Swapping side chains on a minibinder for an ABM domain protein

The target is an ABM domain-containing protein from Actinomycetes, and the chain shown may be just one domain of it. The site is a mostly helical surface, rich in small and nonpolar side chains and bordered by charged ones.

Target sequence: MYVRTVYATGDPALLEDSLDALRGEAVELLSGQPGYRGYGLFANRRVGTLTMASWWDTPEHESASDNALADRRDTLLVPFAATVAVDRWEVAAANPGPAVENGGFRLVRFAFDPGTVDELVRGFEENSLPAMREVDGYVGSAMLIDRRRSIGAVGAIFADRGAFEASRGPQAAVRAAASRAAGTVVYGLEEFDVVLMDGPG

Starting binder, 81 residues: MKTKEELEKEFEEYVEEAFKEVEKIFKGKKDKKIKAAKKFTLFALDFIIKVHKDGDEKEKEEAKKDIETLLKYAVEDVEEN

The two are predicted to dock like this:
């Protein structure tokens, strides 16, 4: 499983126009591409940021979809987007969950030492994922890695605002301990509202 | 100077007290958000213990600081709700 993330920042006052297009036309275009597995649209309307995540069965299908759709995606992001960053990831471990419309999404970006990445992935898969399944309001989460750049991301989705908020403190403590143990450096932590999720899991 | 065995025993005793403190903080709370906070707190506590269990004295002291911060968050969650 492979993920393309598109991260954009811009004027919050212009964000909703792009969200309307990304909620409708973008889903149709992405879902028509070979190897499509899902789509998530996440936004922080107060700050003026968004994340588009698309799931693909192979890196070749991910790359082909980007070649086919990048120009149209860039058009749909104007006038909102002042900056755009595109990243490509391997899914290292995940709890898939159902599509939700009005949830919370927390995204942590980190750098890792290549020598410790397998242990980091194992700890997430064996410890974090099983424990999270037991929390009411948890939807799903994934650890994403880019082995070439030695960076990763962890995304988590909650259907319940209370559970989303309650997870902040404990997850801050986990991030601190994980960073010391694995030598990872967190360079991004953002929260978004779920605008749309599409596709099986 | 403490031996490795003495450090392990002291850490295990500290951990037992930390789990008891979590139970005390969340005792009798039935609100859905508070129940979620307890589960996240227990997950975080277990995680911190696992990643530092075999560490030296300095790592164990840092784990204790993480646990203290975690317990502070737990108290704040209960008091805010």
């Amino acid at each position: 499983m492979y993920v393309r993330t598109v991260y954009a920042t811009g004027d919050p006052a212009l964000l909703e126009d792009s969200l309307d297009a990304l909620r409708g036309e973008a889903v149709e275009l992405l879902s028509g591409q070979p190897g499509y597995r899902g789509y998530g649209l996440f936004a922080n309307r107060r700050v003026g940021t968004l994340t588009m995540a698309s799931w693909w069965d192979t890196p070749e299908h991910e790359s082909a979809s980007d070649n086919a759709l990048a120009d149209r995606r860039d058009t749909l992001l104007v006038p909102f987007a002042a900056t755009v960053a595109v990243d490509r990831w391997e899914v290292a471990a995940a709890n898939p969950g159902p599509a939700v419309e009005n949830g919370g999404f927390r995204l942590v970006r980190f750098a890792f030492d290549p020598g410790t990445v397998d242990e980091l992935v194992r700890g997430f898969e064996e410890n974090s994922l099983p424990a999270m399944r037991e929390v009411d309001g948890y939807v799903g989460s994934a650890m994403l890695i880019d082995r070439r750049r030695s960076i990763g991301a962890v995304g988590a989705i909650f259907a319940d605002r209370g559970a989303f908020e309650a997870s902040r403190g404990p997850q801050a403590a986990v991030r601190a301990a994980a960073s010391r143990a694995a030598g990872t450096v967190v360079y991004g932590l953002e929260e978004f509202d779920v605008v749309l999720m599409d596709g099986p899991g | 100077m403490k031996t490795k065995e003495e450090l392990e025993k002291e850490f295990e005793e500290y951990v037992e007290e930390a789990f008891k403190e979590v139970e005390k903080i969340f005792k009798g709370k039935k609100d859905k958000k508070i129940k979620a906070a307890k589960k996240f707190t227990l997950f975080a506590l277990d995680f911190i213990i696992k990643v530092h269990k075999d560490g030296d004295e300095k790592e164990k002291e840092e784990a204790k600081k993480d646990i203290e911060t975690l317990l502070k968050y737990a108290v704040e969650d209960v008091e805010e709700n």

All structures and changes in binding described here are computed predictions, and none has been measured.

The binder meets the site with its second and third helices. Its Phe40, Phe43 and Phe47 cover nonpolar target residues including Met132, Val135, Pro170 and Val174, while salt bridges reach the target's Asp160, Glu165 and Arg180. Each step applies one or more swaps to the best design so far, called the incumbent.

1. In the model, A44V with V51M renders the binder far less sticky toward the target. Both sit on helix 2, where Ala44 rests against target Pro170 and Val51 against target Ala181. The variant cannot be placed reliably, so its contacts are unknown. Larger side chains may crowd a close fit, but either swap could be responsible, and neither is kept.

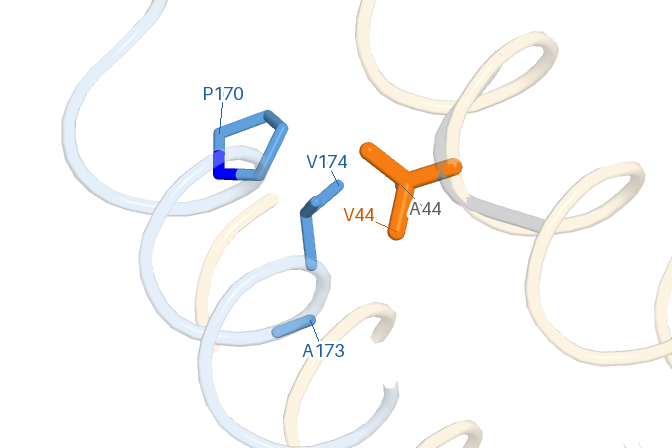
A44V beside target Pro170, Ala173 and Val174, with the old side chain in gray, the new one in orange and target residues in blue. In every panel, a dashed line is a polar contact in that particular model; the text counts only contacts that most of the models share.

2. A quick computed pass on E62R: it seems to hurt binding. Binder Glu62, on helix 3, forms a salt bridge with target Arg180. No dependable complex emerges after the swap, but trading an attraction for neighbouring positive charges is a plausible cause. Glu62 stays.

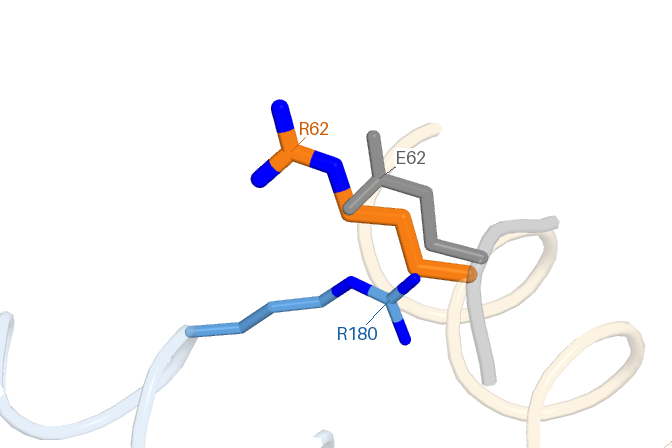
E62R beside target Arg180.

3. The variant with K32R and D66Y is expected to bind far less tightly than the incumbent. Binder Lys32, on helix 2, pairs with target Asp160, and binder Asp66, on helix 3, with target Arg180. Arginine preserves its position's charge whereas tyrosine does not, making D66Y the likelier culprit. The variant's placement is uncertain, however, and neither swap is tested alone. Both are dropped.

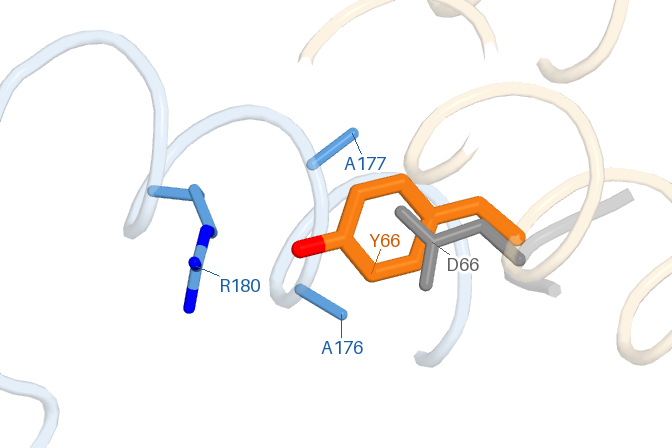
D66Y with target Ala176, Ala177 and Arg180.

4. F43S and D66E, applied together, yield a looser predicted binder. Phe43, on helix 2, lies across target Ser128, Ala131 and Val174, a patch that a small polar serine could hardly cover. Glutamate keeps the charge of binder Asp66, though its extra length could disturb the pairing with target Arg180. The model settles on no clear arrangement, and the incumbent stands.

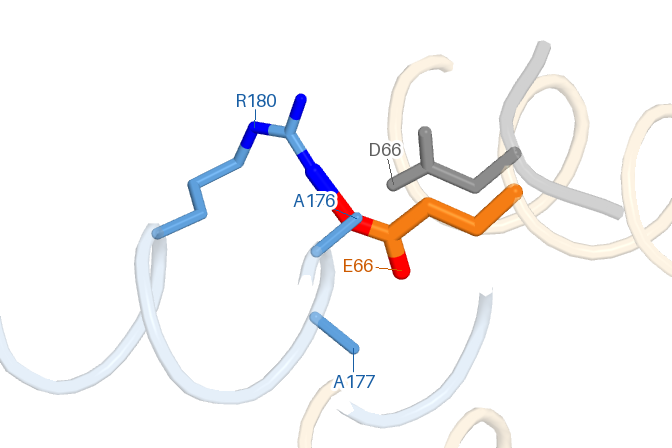
D66E with target Ala176, Ala177 and Arg180.

5. Status of L70N: predicted affinity is greatly diminished versus the incumbent. Leu70, on helix 3, sits against target Pro170 and Ala173, whose side chains offer no hydrogen bonds to an asparagine. The variant has no trustworthy bound structure, but the result suggests that this spot needs a nonpolar partner. Leucine remains.

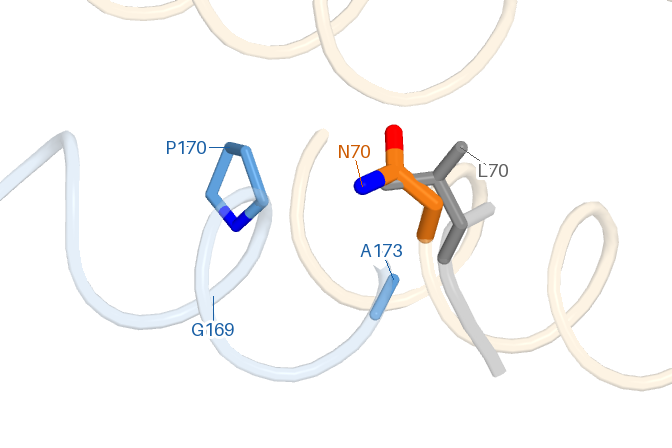
L70N near target Gly169, Pro170 and Ala173.

6. As modelled, T41Y with V51L renders the binder about as sticky as before. On helix 2, Thr41 only grazes target Pro170, whereas tyrosine lies against both it and Gly169. Leu51 keeps the valine's contact with target Ala181 and adds Ala177. Elsewhere, binder Lys39 gains a salt bridge to target Asp136 but loses its hydrogen bond to Glu134, and binder Lys32 parts from target Asp160. These and other shifts may cancel out, and the swaps are not kept.

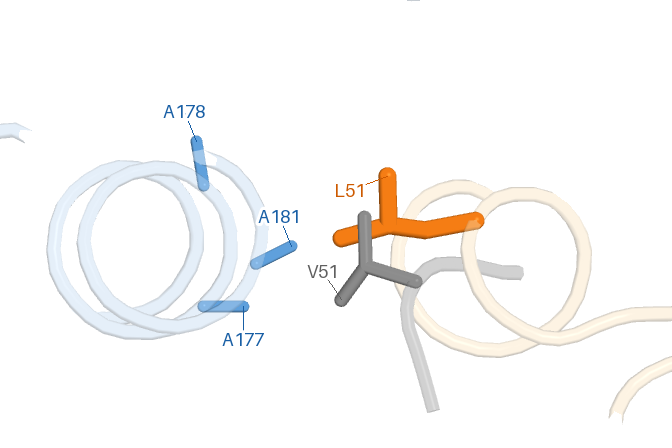
V51L near target Ala177, Ala178 and Ala181.

7. A quick look at the prediction for A44F: it seems to hurt binding badly. Binder Ala44 meets target Pro170 with just a methyl group, and the phenylalanine variant finds no convincing fit. This swap comes alone, so the loss belongs to position 44, probably because there is no room for a ring. Alanine stays.

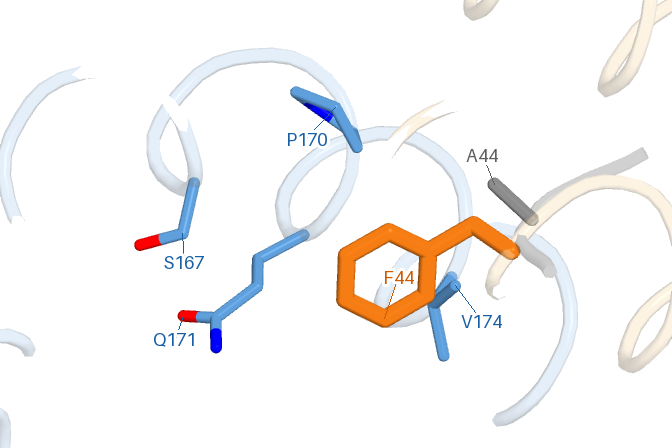
A44F among target Ser167, Pro170, Gln171 and Val174.

8. The variant with F47L and Y73L should, by prediction, bind far less tightly than the incumbent. Phe47, on helix 2, covers target Val174, Ala177 and Ala178, and Tyr73, on helix 3, lies over target Gly169. Leucine is nonpolar too, but may lack the breadth to cover such small residues. The new contacts are unresolved and the blame cannot be divided. Both rings are retained.

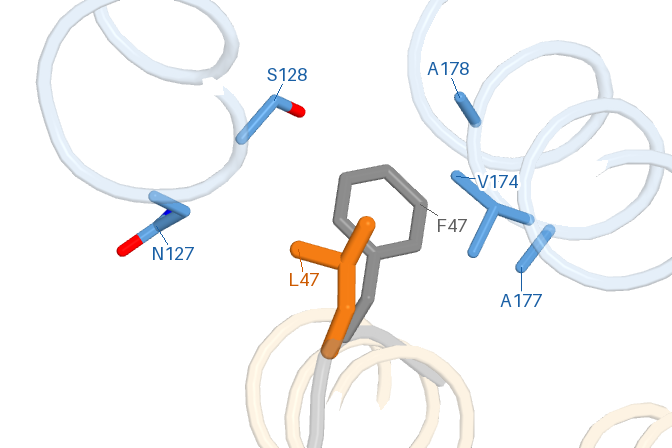
F47L with target Asn127, Ser128, Val174, Ala177 and Ala178.

9. F40M and D77F, applied together, yield a far tighter predicted binder. On helix 2, Met40 keeps the phenylalanine's contacts with target Met132, Val135, Ser167 and Pro170, gives up Phe158 and Ala166, and reaches Gln171. On helix 3, Asp77 scarcely meets target Ala166, whereas Phe77 rests on both it and Glu165. Flexible methionine may fit more easily, and D77F may help by adding nonpolar surface while removing a negative charge near the target's glutamate. Neither can take sole credit, and both enter the new incumbent.

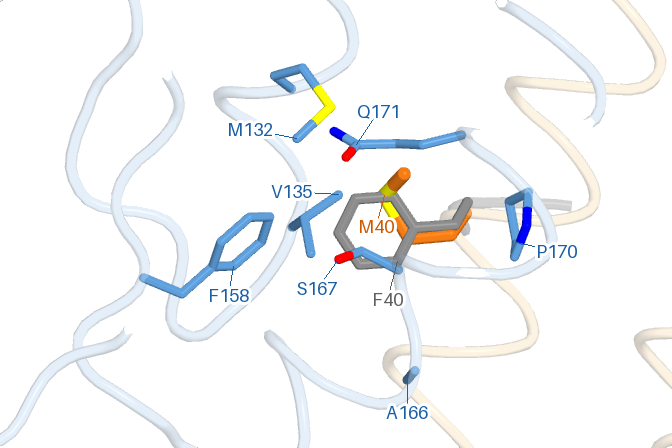
F40M among target Met132, Val135, Phe158, Ala166, Ser167, Pro170 and Gln171.

10. Status of K32R with A44V: computed affinity is sharply diminished versus the incumbent. Binder Lys32 now only brushes target Asp160, while Ala44 still abuts target Pro170. The variant gives no reliable complex and is discarded. Every enlargement of binder Ala44 has accompanied a large loss, which points to crowding, though K32R is not cleared.

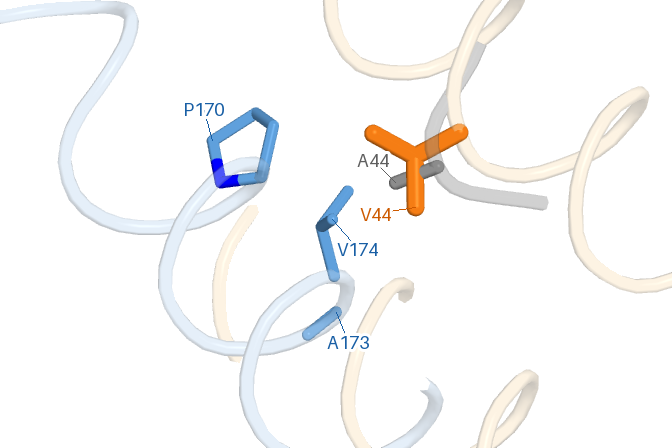
A44V with target Pro170, Ala173 and Val174.

11. In the model, K33R with K39E renders the binder much less sticky. On helix 2, Arg33 preserves the lysine's salt bridge to target Glu165 but loses touch with Gly162. Lys39 donates a hydrogen bond to the backbone of target Glu134, whereas Glu39 bonds to the backbone of Asp136. Although binder Lys35 gains a salt bridge to that aspartate, Met40 loses target Gln171 and Leu70 loses target Ala173. An acid on an already acidic edge may be costly, as may the looser packing. Both lysines stay.

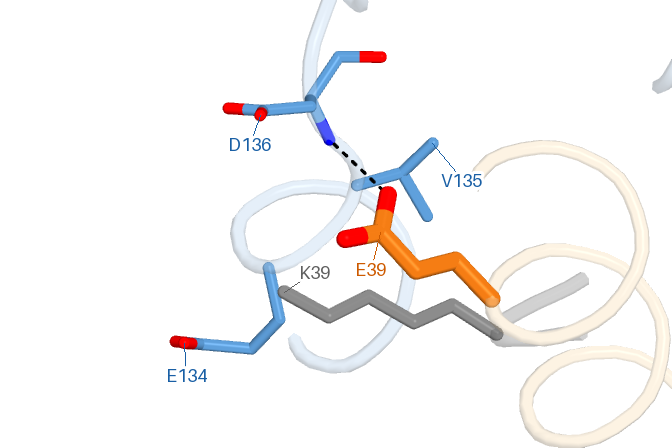
K39E beside target Glu134, Val135 and Asp136.

12. A quick computed pass on Y73W: it seems to help binding. In the incumbent, Tyr73 touches target Gly169 and Ala172, while tryptophan spans Ala166, Gly169 and Pro170. Glycine leaves the target's backbone exposed, and the broader ring probably covers this flat patch better. Nearby, packing against target Glu165 passes from binder Phe77 to Lys33. Trp73 is carried forward.

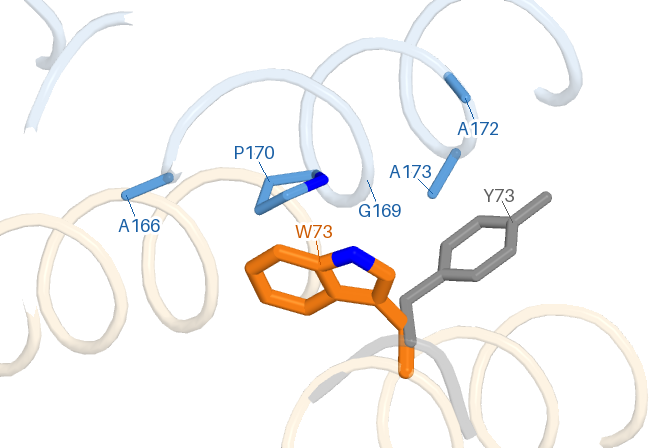
Y73W with target Ala166, Gly169, Pro170, Ala172 and Ala173.

13. The variant with H52W and E68R is expected to bind about as well as the incumbent. His52, on helix 2, hardly reaches target Arg180, whereas tryptophan lies against Arg180 and Ala181. Binder position 68, on helix 3, makes no lasting target contact with either side chain. The added contact brings no net benefit here, and the pair is set aside.

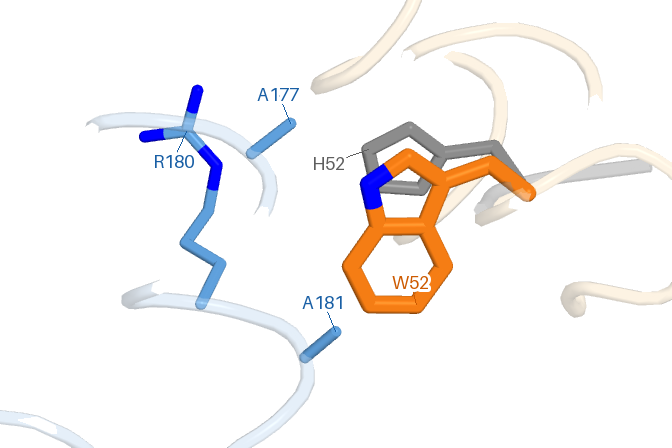
H52W near target Ala177, Arg180 and Ala181.

14. K39H and E62K, applied together, yield a far looser predicted binder. Binder His39 only skims target Glu134, losing the lysine's backbone hydrogen bond and its contact with Val135, perhaps because histidine is shorter and mostly uncharged. Binder position 62 has only marginal contact with target Arg180 before and after, but like charges can repel without touching. Either swap could contribute, and neither is kept.

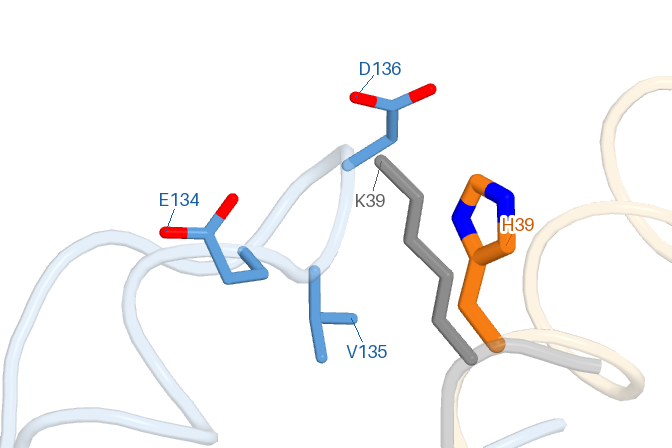
K39H beside target Glu134, Val135 and Asp136.

15. Status of I34L with H52W: predicted affinity is improved over the incumbent. Binder Trp52 again turns the histidine's glancing contact into packing against target Arg180 and Ala181, and binder Phe77 regains target Glu165. Position 34, on helix 2, has no persistent target contact as either isoleucine or leucine. The contacts do not clearly explain the difference from step 13: Leu34 might help indirectly, or Arg68 might have masked a benefit of Trp52. Both I34L and H52W join the incumbent.

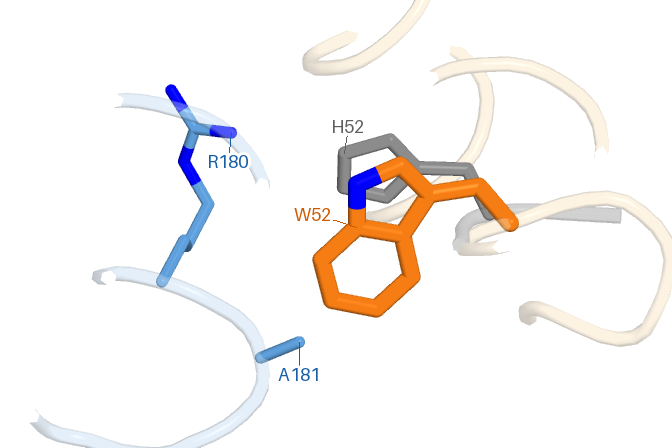
H52W beside target Arg180 and Ala181.

16. As modelled, A36L with E68R renders the binder less sticky. Ala36, on helix 2, touches target Ala163, and leucine extends to Val135 and Asp136 as well. Binder Glu62 gains contact with target Arg180, but Lys39 loses target Val135 and Met40 loses target Gln171, suggesting that leucine displaces its neighbours. Binder position 68 again makes no consistent contact, though an indirect effect remains possible. The incumbent stands.

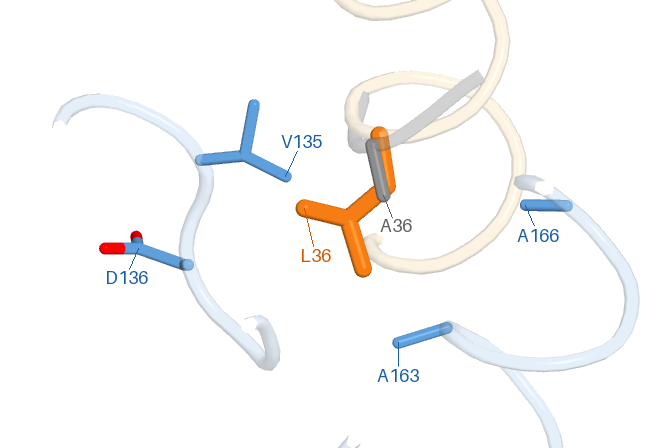
A36L among target Val135, Asp136, Ala163 and Ala166.

17. A quick look at the prediction for K72N: it seems binding-neutral. Neither lysine nor asparagine at this helix 3 position engages the target steadily, which fits the lack of effect. Lys72 is retained.

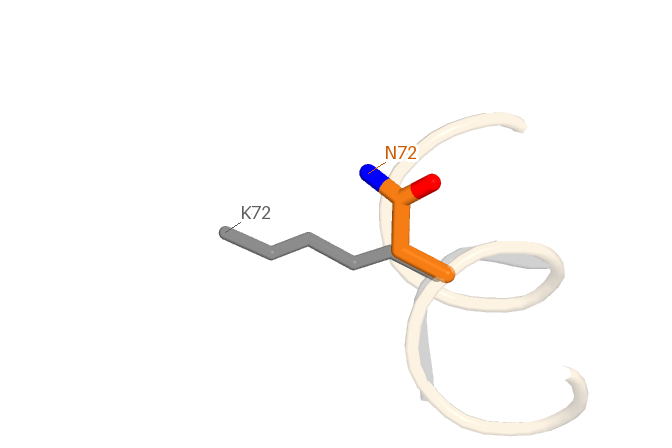
K72N, with no target residue close enough to be drawn.

The best design overall comes from step 15 and carries I34L, F40M, H52W, Y73W and D77F. It is predicted to bind far better than the start, and its interface is modelled with confidence.

Final sequence: MKTKEELEKEFEEYVEEAFKEVEKIFKGKKDKKLKAAKKMTLFALDFIIKVWKDGDEKEKEEAKKDIETLLKWAVEFVEEN

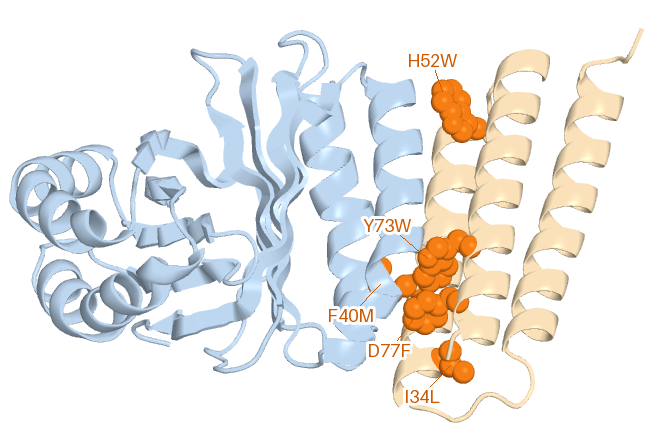
The whole final complex, with the target in pale blue, the binder in pale orange and side chains that differ from the start as orange spheres.

For this target, the predictions favor a closely fitted nonpolar centre. On binder helix 2, that means methionine at 40, phenylalanines at 43 and 47 over target Val174, and a small alanine at 44 against target Pro170. On helix 3, it means leucine at 70 and a broad tryptophan at 73 over target Gly169. Rings at binder positions 77 and 52 extend the covered surface toward target Ala166 and Ala181, although their benefit, like that of Met40, appears only in paired swaps.

Around that centre, the predictions favor complementary charges: binder lysines at 32, 33 and 39 along the target's acidic edge, and acids at 62 and 66 near target Arg180. Single swaps argue against bulk at binder position 44, a polar side chain at 70 and a positive charge at 62. Paired swaps suggest, less firmly, that it is best to avoid shrinking the binder's rings at 43, 47 and 73, replacing Lys39 or enlarging Ala36.